Target: a type II toxin-antitoxin system RelE/ParE family toxin.

Target sequence: MPLEILRSPAAEADLFDIWAFIAEDSVSAADRHLRRLMEVLHTLAAAPAMGRERGELAPGLRSFPVGNYALYYRIEGNSLILVRALNAARQAEPDLFID

Starting nanobody, numbered sequentially along the chain: QVQLQESGGGLVQAGGSLRLSCAVSGSISSIFVYGWYRQAPGKQREFVASILGESNPKYRDSVKGRFTISRDNAKNTVYLQMNSLKPEDTAVYYCNADDFLGPFFGEDGAYWGQGTQVTVSS

Computed backbone of the complex, before any changes:
């Protein structure tokens, strides 16, 4: 029933950026936050409609907030594709989700 | 199982350079983040540098421009080039490999070396 989670290269880089930003202050906090983001992804894989539709940014895109960040994902077949993980205060533009 | 072995530590005068090496052996079945951490006496272990894949390095602010992390895939080795060393860089330096994409990132997915001492004299 849960979708398979896949991550684009850009999403992996985003997650690494988030980890590194927090790790400057506390590696343990950075690890915990990354694990929380992954836990939310697993929740979304079981209930992908929970995220807000963001078709204005890209066809089929959804977003879900996690603390100061937002996860952007889409569904392809039996997979949830994490497309980006961005700071929630950042204004999302369609060019962030092309390629 | 992944095994990590650091080398290249030692005593150096302030302003000098050292290159740390971390030989990586064992089976690797997923994408890893490789990193260098350090711990001075009486302090908590702190992040120094990490690299995701081949070309995405991150650095603690106090070492940016002085330290360079790199990976040689052919030798399965991670390096930390340390230039313009300062006495505050004195610490035991640890190599780390972690399953960045795994559900147990951090504690259960992490592998650590034994550490190598770097001492910077004034």
């Amino acid at each position: 029933m849960p979708l398979e989670i896949l991550r684009s290269p850009a999403a992996e880089a985003d997650l690494f950026d988030i980890w590194a930003f927090i790790a400057e202050d506390s590696v343990s906090a950075a690890d915990r936050h990354l694990r929380r983001l992954m836990e939310v992804l697993h929740t979304l894989a079981a209930a992908p409609a929970m995220g807000r539709e963001r078709g204005e940014l890209a066809p089929g895109l959804r977003s879900f907030p996690v603390g100061n960040y937002a996860l952007y994902y889409r569904i392809e077949g039996n997979s949830l594709i994490l497309v980006r993980a961005l700071n929630a205060a950042r204004q999302a533009e369609p060019d962030l989700f092309i390629d | 199982q992944v095994q990590l072995q650091e080398s290249g530590g030692g005593l150096v005068q302030a302003g000098g350079s050292l290159r740390l090496s971390c030989a990586v052996s064992g089976s690797i079945s997923s994408i890893f983040v490789y990193g260098w951490y350090r711990q001075a006496p009486g302090k908590q272990r702190e992040f120094v540098a990490s690299i995701l894949g081949e070309s995405n390095p991150k650095y603690r602010d106090s070492v940016k421009g002085r330290f360079t992390i790199s990976r040689d895939n052919a030798k399965n080795t991670v390096y930390l080039q340390m230039n313009s060393l300062k006495p505050e860089d004195t610490a035991v330096y640890y190599c780390n490999a972690d399953d960045f994409l795994g559900p147990f990132f951090g504690e259960d997915g992490a592998y650590w070396g034994q550490g190598t001492q770097v001492t910077v004299s004034s």

Every structure and outcome here is a computed prediction, not a measurement.

## Design 1: position 56

What does swapping N to H at position 56, in the binder's CDR2, do?

Result: It gives a better predicted binder, which becomes the current lead. N56 rested against target F16 alone. H56 keeps that contact, reaches target A13 and hydrogen-bonds to target D17, while binder L52 also gains A13. A ring with polar nitrogens seems well suited to this mixed surface.

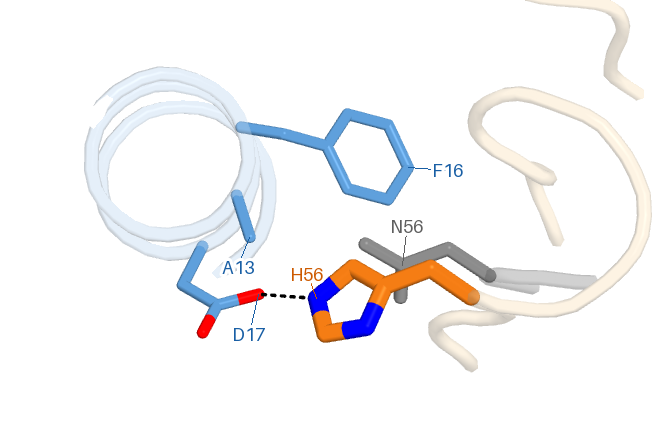
N to H at position 56, with the old side chain gray, the new one orange, and target A13, F16 and D17 blue. Dashes in these pictures mark polar contacts in a single prediction; the discussion ignores those that don't recur across predictions.

## Design 2: position 101

How does L to V at position 101, in CDR3, fare?

Result: The design is a poorer predicted binder, so leucine stays. L101 spans target R7, L15, L34 and M38, whereas valine only grazes R7. It is probably too short to reach the hydrophobic patch.

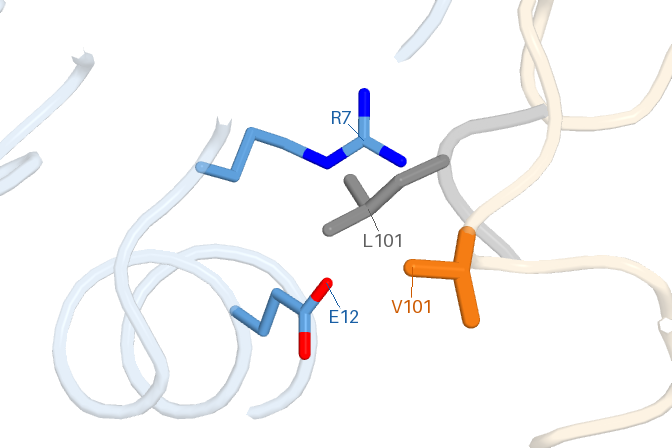
L to V at position 101 near target R7 and E12, with the old binder overlaid on the new pose.

## Design 3: position 107

What follows from E to D at position 107, in CDR3?

Result: A far poorer predicted binder, and the swap is dropped. E107 only brushes target D31, yet with aspartate the binder cannot be placed reliably. That faint contact does not explain so large a loss.

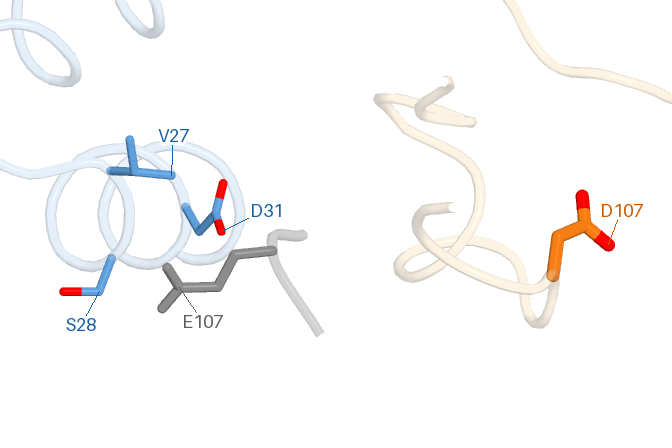
E to D at position 107, overlaid on the earlier pose near target V27, S28 and D31.

## Design 4: position 106

What happens with G to Q at position 106, also in CDR3?

Result: Glutamine makes a poorer predicted binder, so glycine remains. G106 lightly touches target D31 and R35, while Q106 finds no lasting partner. Losses elsewhere include binder F105's backbone hydrogen bond to target R35, suggesting that glycine helps shape the loop.

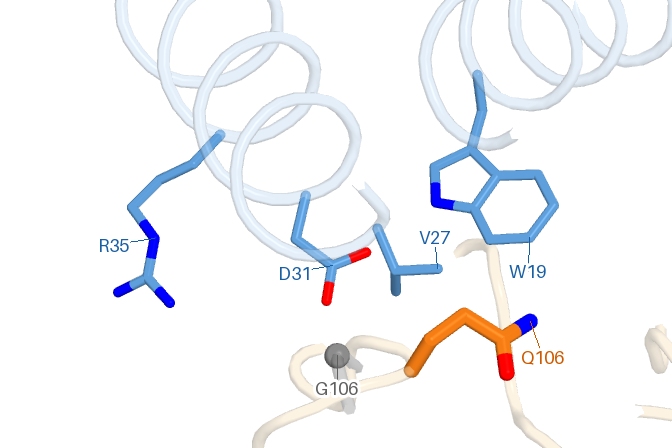
G to Q at position 106, with target W19, V27, D31 and R35.

## Design 5: position 105

How does CDR3 respond to F to L at position 105?

Result: This is a far poorer predicted binder and is set aside. F105 lies against target D31, L34 and R35, with a backbone hydrogen bond to R35. Leucine holds none of these contacts, so the site appears to need a broader side chain.

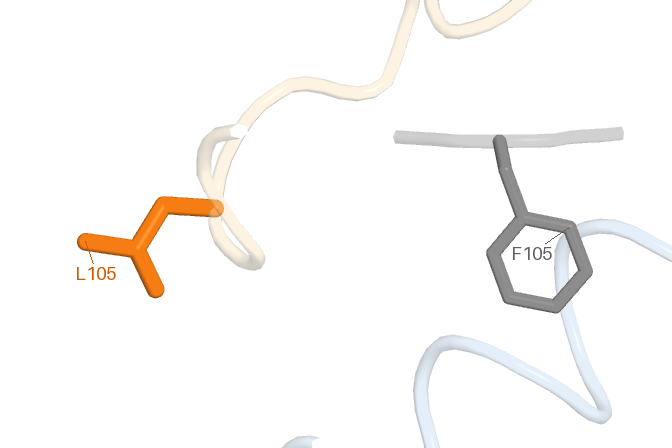
F to L at position 105, with the old binder overlaid on the new pose and no target residue close enough to draw.

## Design 6: position 105

What does F to W at position 105 do?

Result: Tryptophan yields a better predicted binder and joins H56 in the current lead. It preserves the contacts with target D31, L34 and R35, including the hydrogen bond, though binder F100 loses target L34. With no new partners, the gain may come from the larger ring covering the same surface more fully.

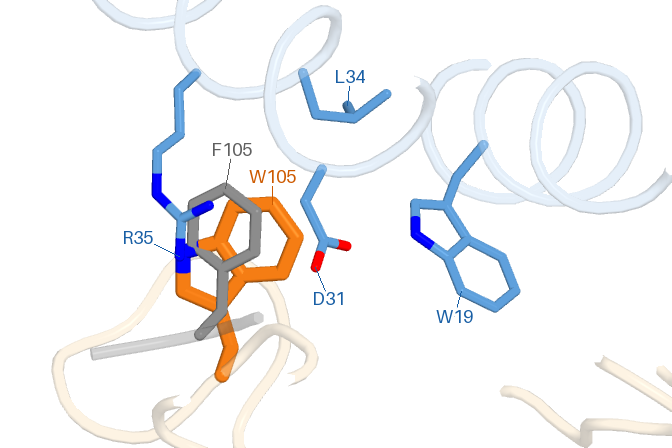
F to W at position 105, with target W19, D31, L34 and R35.

## Design 7: positions 52 and 106

What comes of pairing L to W at position 52 in CDR2 with G to H at position 106 in CDR3?

Result: The pair makes a far poorer predicted binder, and neither swap is kept. L52 sat against target A13 and F16, and G106 skimmed target D31 and R35. Now no dependable pose emerges. Added bulk at either site could be responsible.

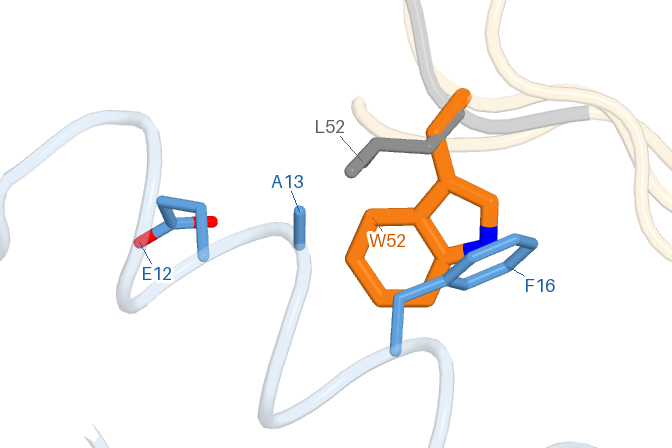
L to W at position 52, overlaid on the earlier pose near target E12, A13 and F16.

## Design 8: position 107

With W105 now in the binder, how does E to D at position 107 fare?

Result: It is a poorer predicted binder, so glutamate stays. In the current lead, E107 touches target V27 and makes a backbone hydrogen bond to target D31, despite their like charges. Aspartate loses both contacts but remains near D31, perhaps keeping the repulsion without the compensation.

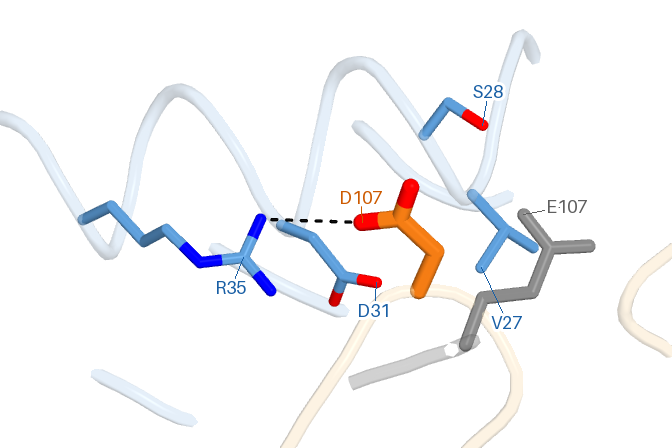
E to D at position 107, with target V27, S28, D31 and R35.

## Design 9: position 110

What is the effect of A to D at position 110, in CDR3?

Result: A poorer predicted binder emerges, and alanine is retained. Neither residue steadily contacts the target, but binder Y37 and E107 lose target V27, and binder R60 loses its salt bridge to target E24. The added charge may act indirectly, by shifting the loop.

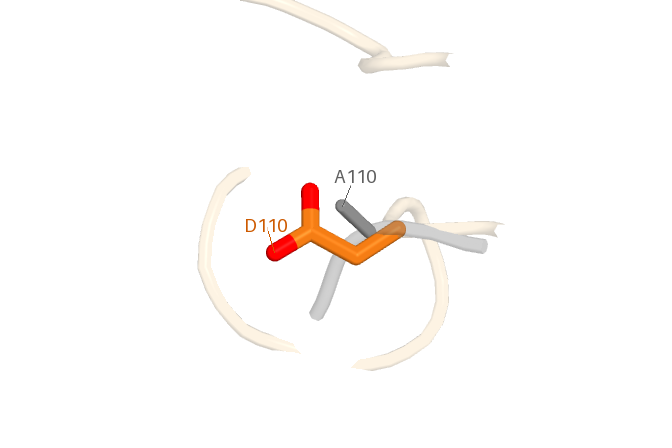
A to D at position 110, with no target residue close enough to draw.

## Design 10: positions 55 and 107

How do S to D at position 55 in CDR2 and E to D at position 107 in CDR3 do together?

Result: They make a poorer predicted binder, leaving the current lead unchanged. Position 55 has no stable target contact either way. D107 gives up target V27 and D31 and only grazes R35. This echoes design 8, although the share due to D55 is unknown.

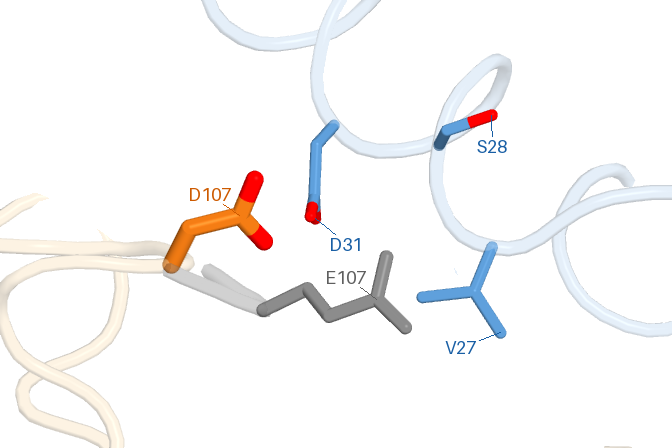
E to D at position 107, with target V27, S28 and D31.

## Design 11: position 50

What about S to D at position 50, in CDR2?

Result: Serine stays, as this is a far poorer predicted binder. S50 sits against target F16, and the aspartate design has no trustworthy placement. Burying a charge beside that aromatic ring is probably costly.

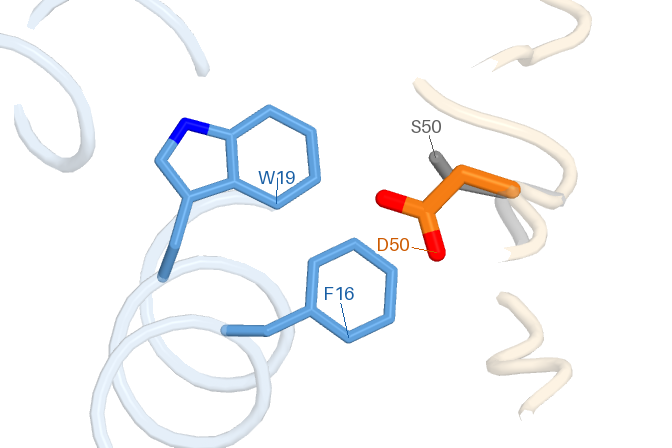
S to D at position 50, overlaid on the earlier pose near target F16 and W19.

## Design 12: position 56

How does H to L at position 56, in CDR2, turn out?

Result: The leucine design is a poorer predicted binder, so H56 remains. L56 keeps target A13 but loses F16 and the hydrogen bond to D17, which its nonpolar side chain cannot make. That supports the value of a polar ring here.

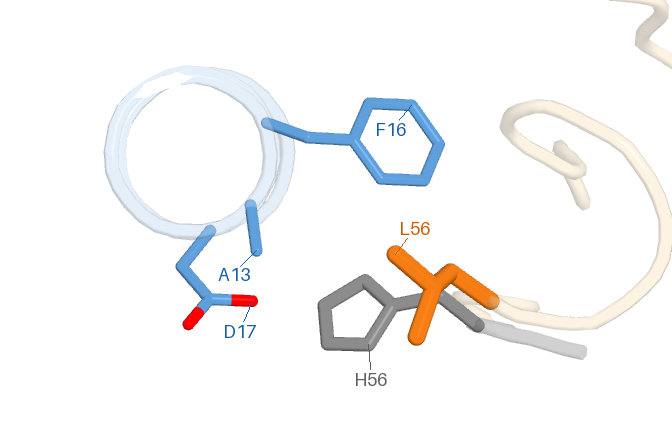
H to L at position 56, with target A13, F16 and D17.

## Design 13: position 58

What does K to N at position 58, in CDR2, change?

Result: It produces a far poorer predicted binder and is discarded. K58 lies along target F16, D17 and A20 and forms a salt bridge with D17. With asparagine the pose becomes uncertain, plausibly because both reach and positive charge are gone.

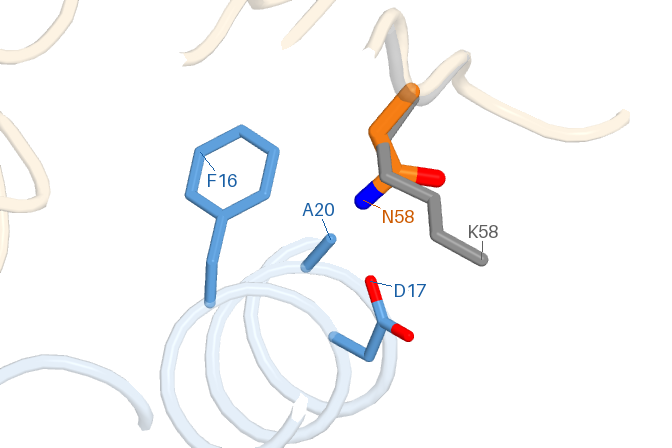
K to N at position 58, overlaid on the earlier pose near target F16, D17 and A20.

## Design 14: positions 100 and 101

What happens when CDR3 takes both F to I at position 100 and L to A at position 101?

Result: The combination is a far poorer predicted binder, and both swaps are dropped. I100 keeps target L15 and F16 but loses W19. A101 loses target L15, L34 and M38 and scarcely reaches R7. Reduced hydrophobic contact is the likely cause, though neither swap is isolated.

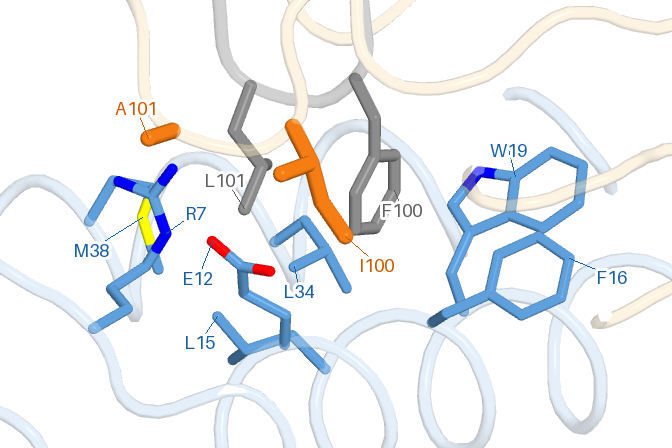
F to I at position 100 and L to A at position 101, with target R7, E12, L15, F16, W19, L34 and M38.

## Design 15: position 33

How does V to L at position 33, in CDR1, fare?

Result: Leucine gives a far poorer predicted binder, so valine stays. Both touch target F16, but binder L52 loses target A13, binder E107 loses target V27, and binder R60's salt bridge to target E24 breaks. The longer side chain may nudge the whole binder out of position.

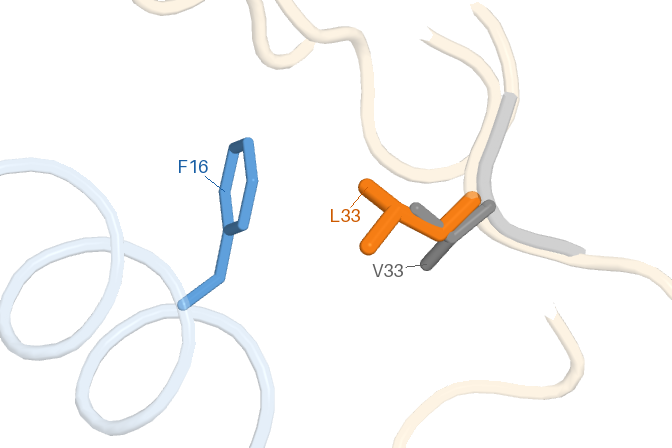
V to L at position 33, with target F16.

## Design 16: positions 32 and 54

What comes of F to E at position 32 in CDR1, together with E to D at position 54 in CDR2?

Result: This design is a better predicted binder, and both swaps enter the current lead. F32 just grazed target E12, and E32 now puts a like charge near it. Position 54 makes no steady contact before or after. Binder L52 gains target E12, while binder F100 loses target W19. These contacts do not clearly explain the gain, and neither swap alone can be credited.

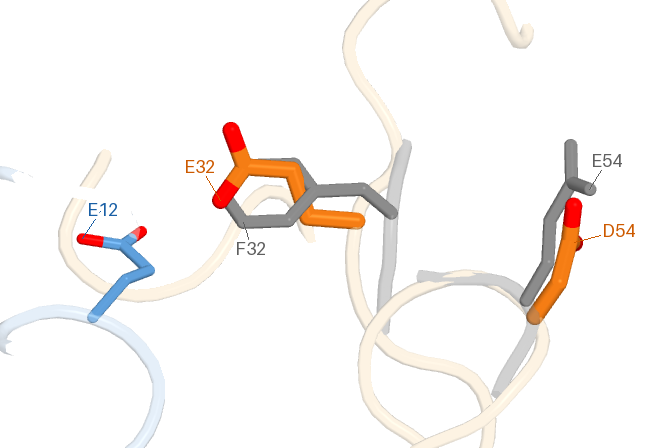
F to E at position 32 and E to D at position 54, with target E12.

## What this target wants

Design 16 is the best overall. Carrying E32, D54, H56 and W105, it is a far better predicted binder than the start, with a confidently modelled interface.

Final sequence: QVQLQESGGGLVQAGGSLRLSCAVSGSISSIEVYGWYRQAPGKQREFVASILGDSHPKYRDSVKGRFTISRDNAKNTVYLQMNSLKPEDTAVYYCNADDFLGPFWGEDGAYWGQGTQVTVSS

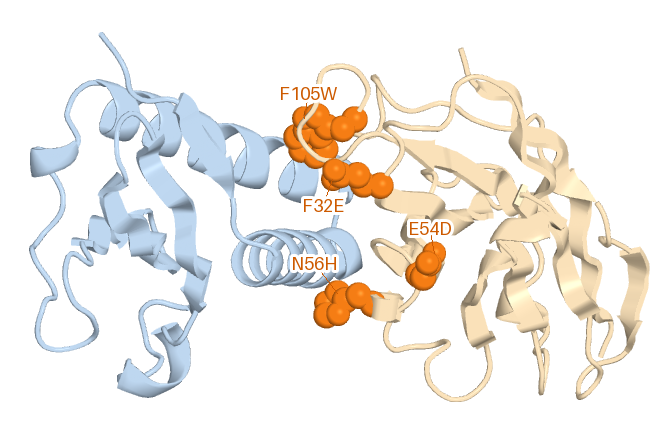
The whole final complex, with the target pale blue, the binder pale orange, and side chains that differ from the start as orange spheres.

The predictions favor a close fit around target F16, made by binder V33, S50, L52, H56, K58 and F100. Positions 33 and 50 seem to need small, uncharged side chains. Target D17 is best met by a hydrogen-bonding ring at binder position 56 and a long, positive side chain at 58.

In CDR3, they favor leucine's reach at 101 toward target L15, L34 and M38, a large aromatic at 105, glycine at 106, and glutamate over aspartate at 107. In the binder's framework, Y37 and F47 cover target W19, A23 and V27, while R60 and D61 meet target E24, though no swap tests these positions.

The predictions argue against shrinking the hydrophobic CDR3 side chains, enlarging binder position 33, or placing aspartate at 50 or 110.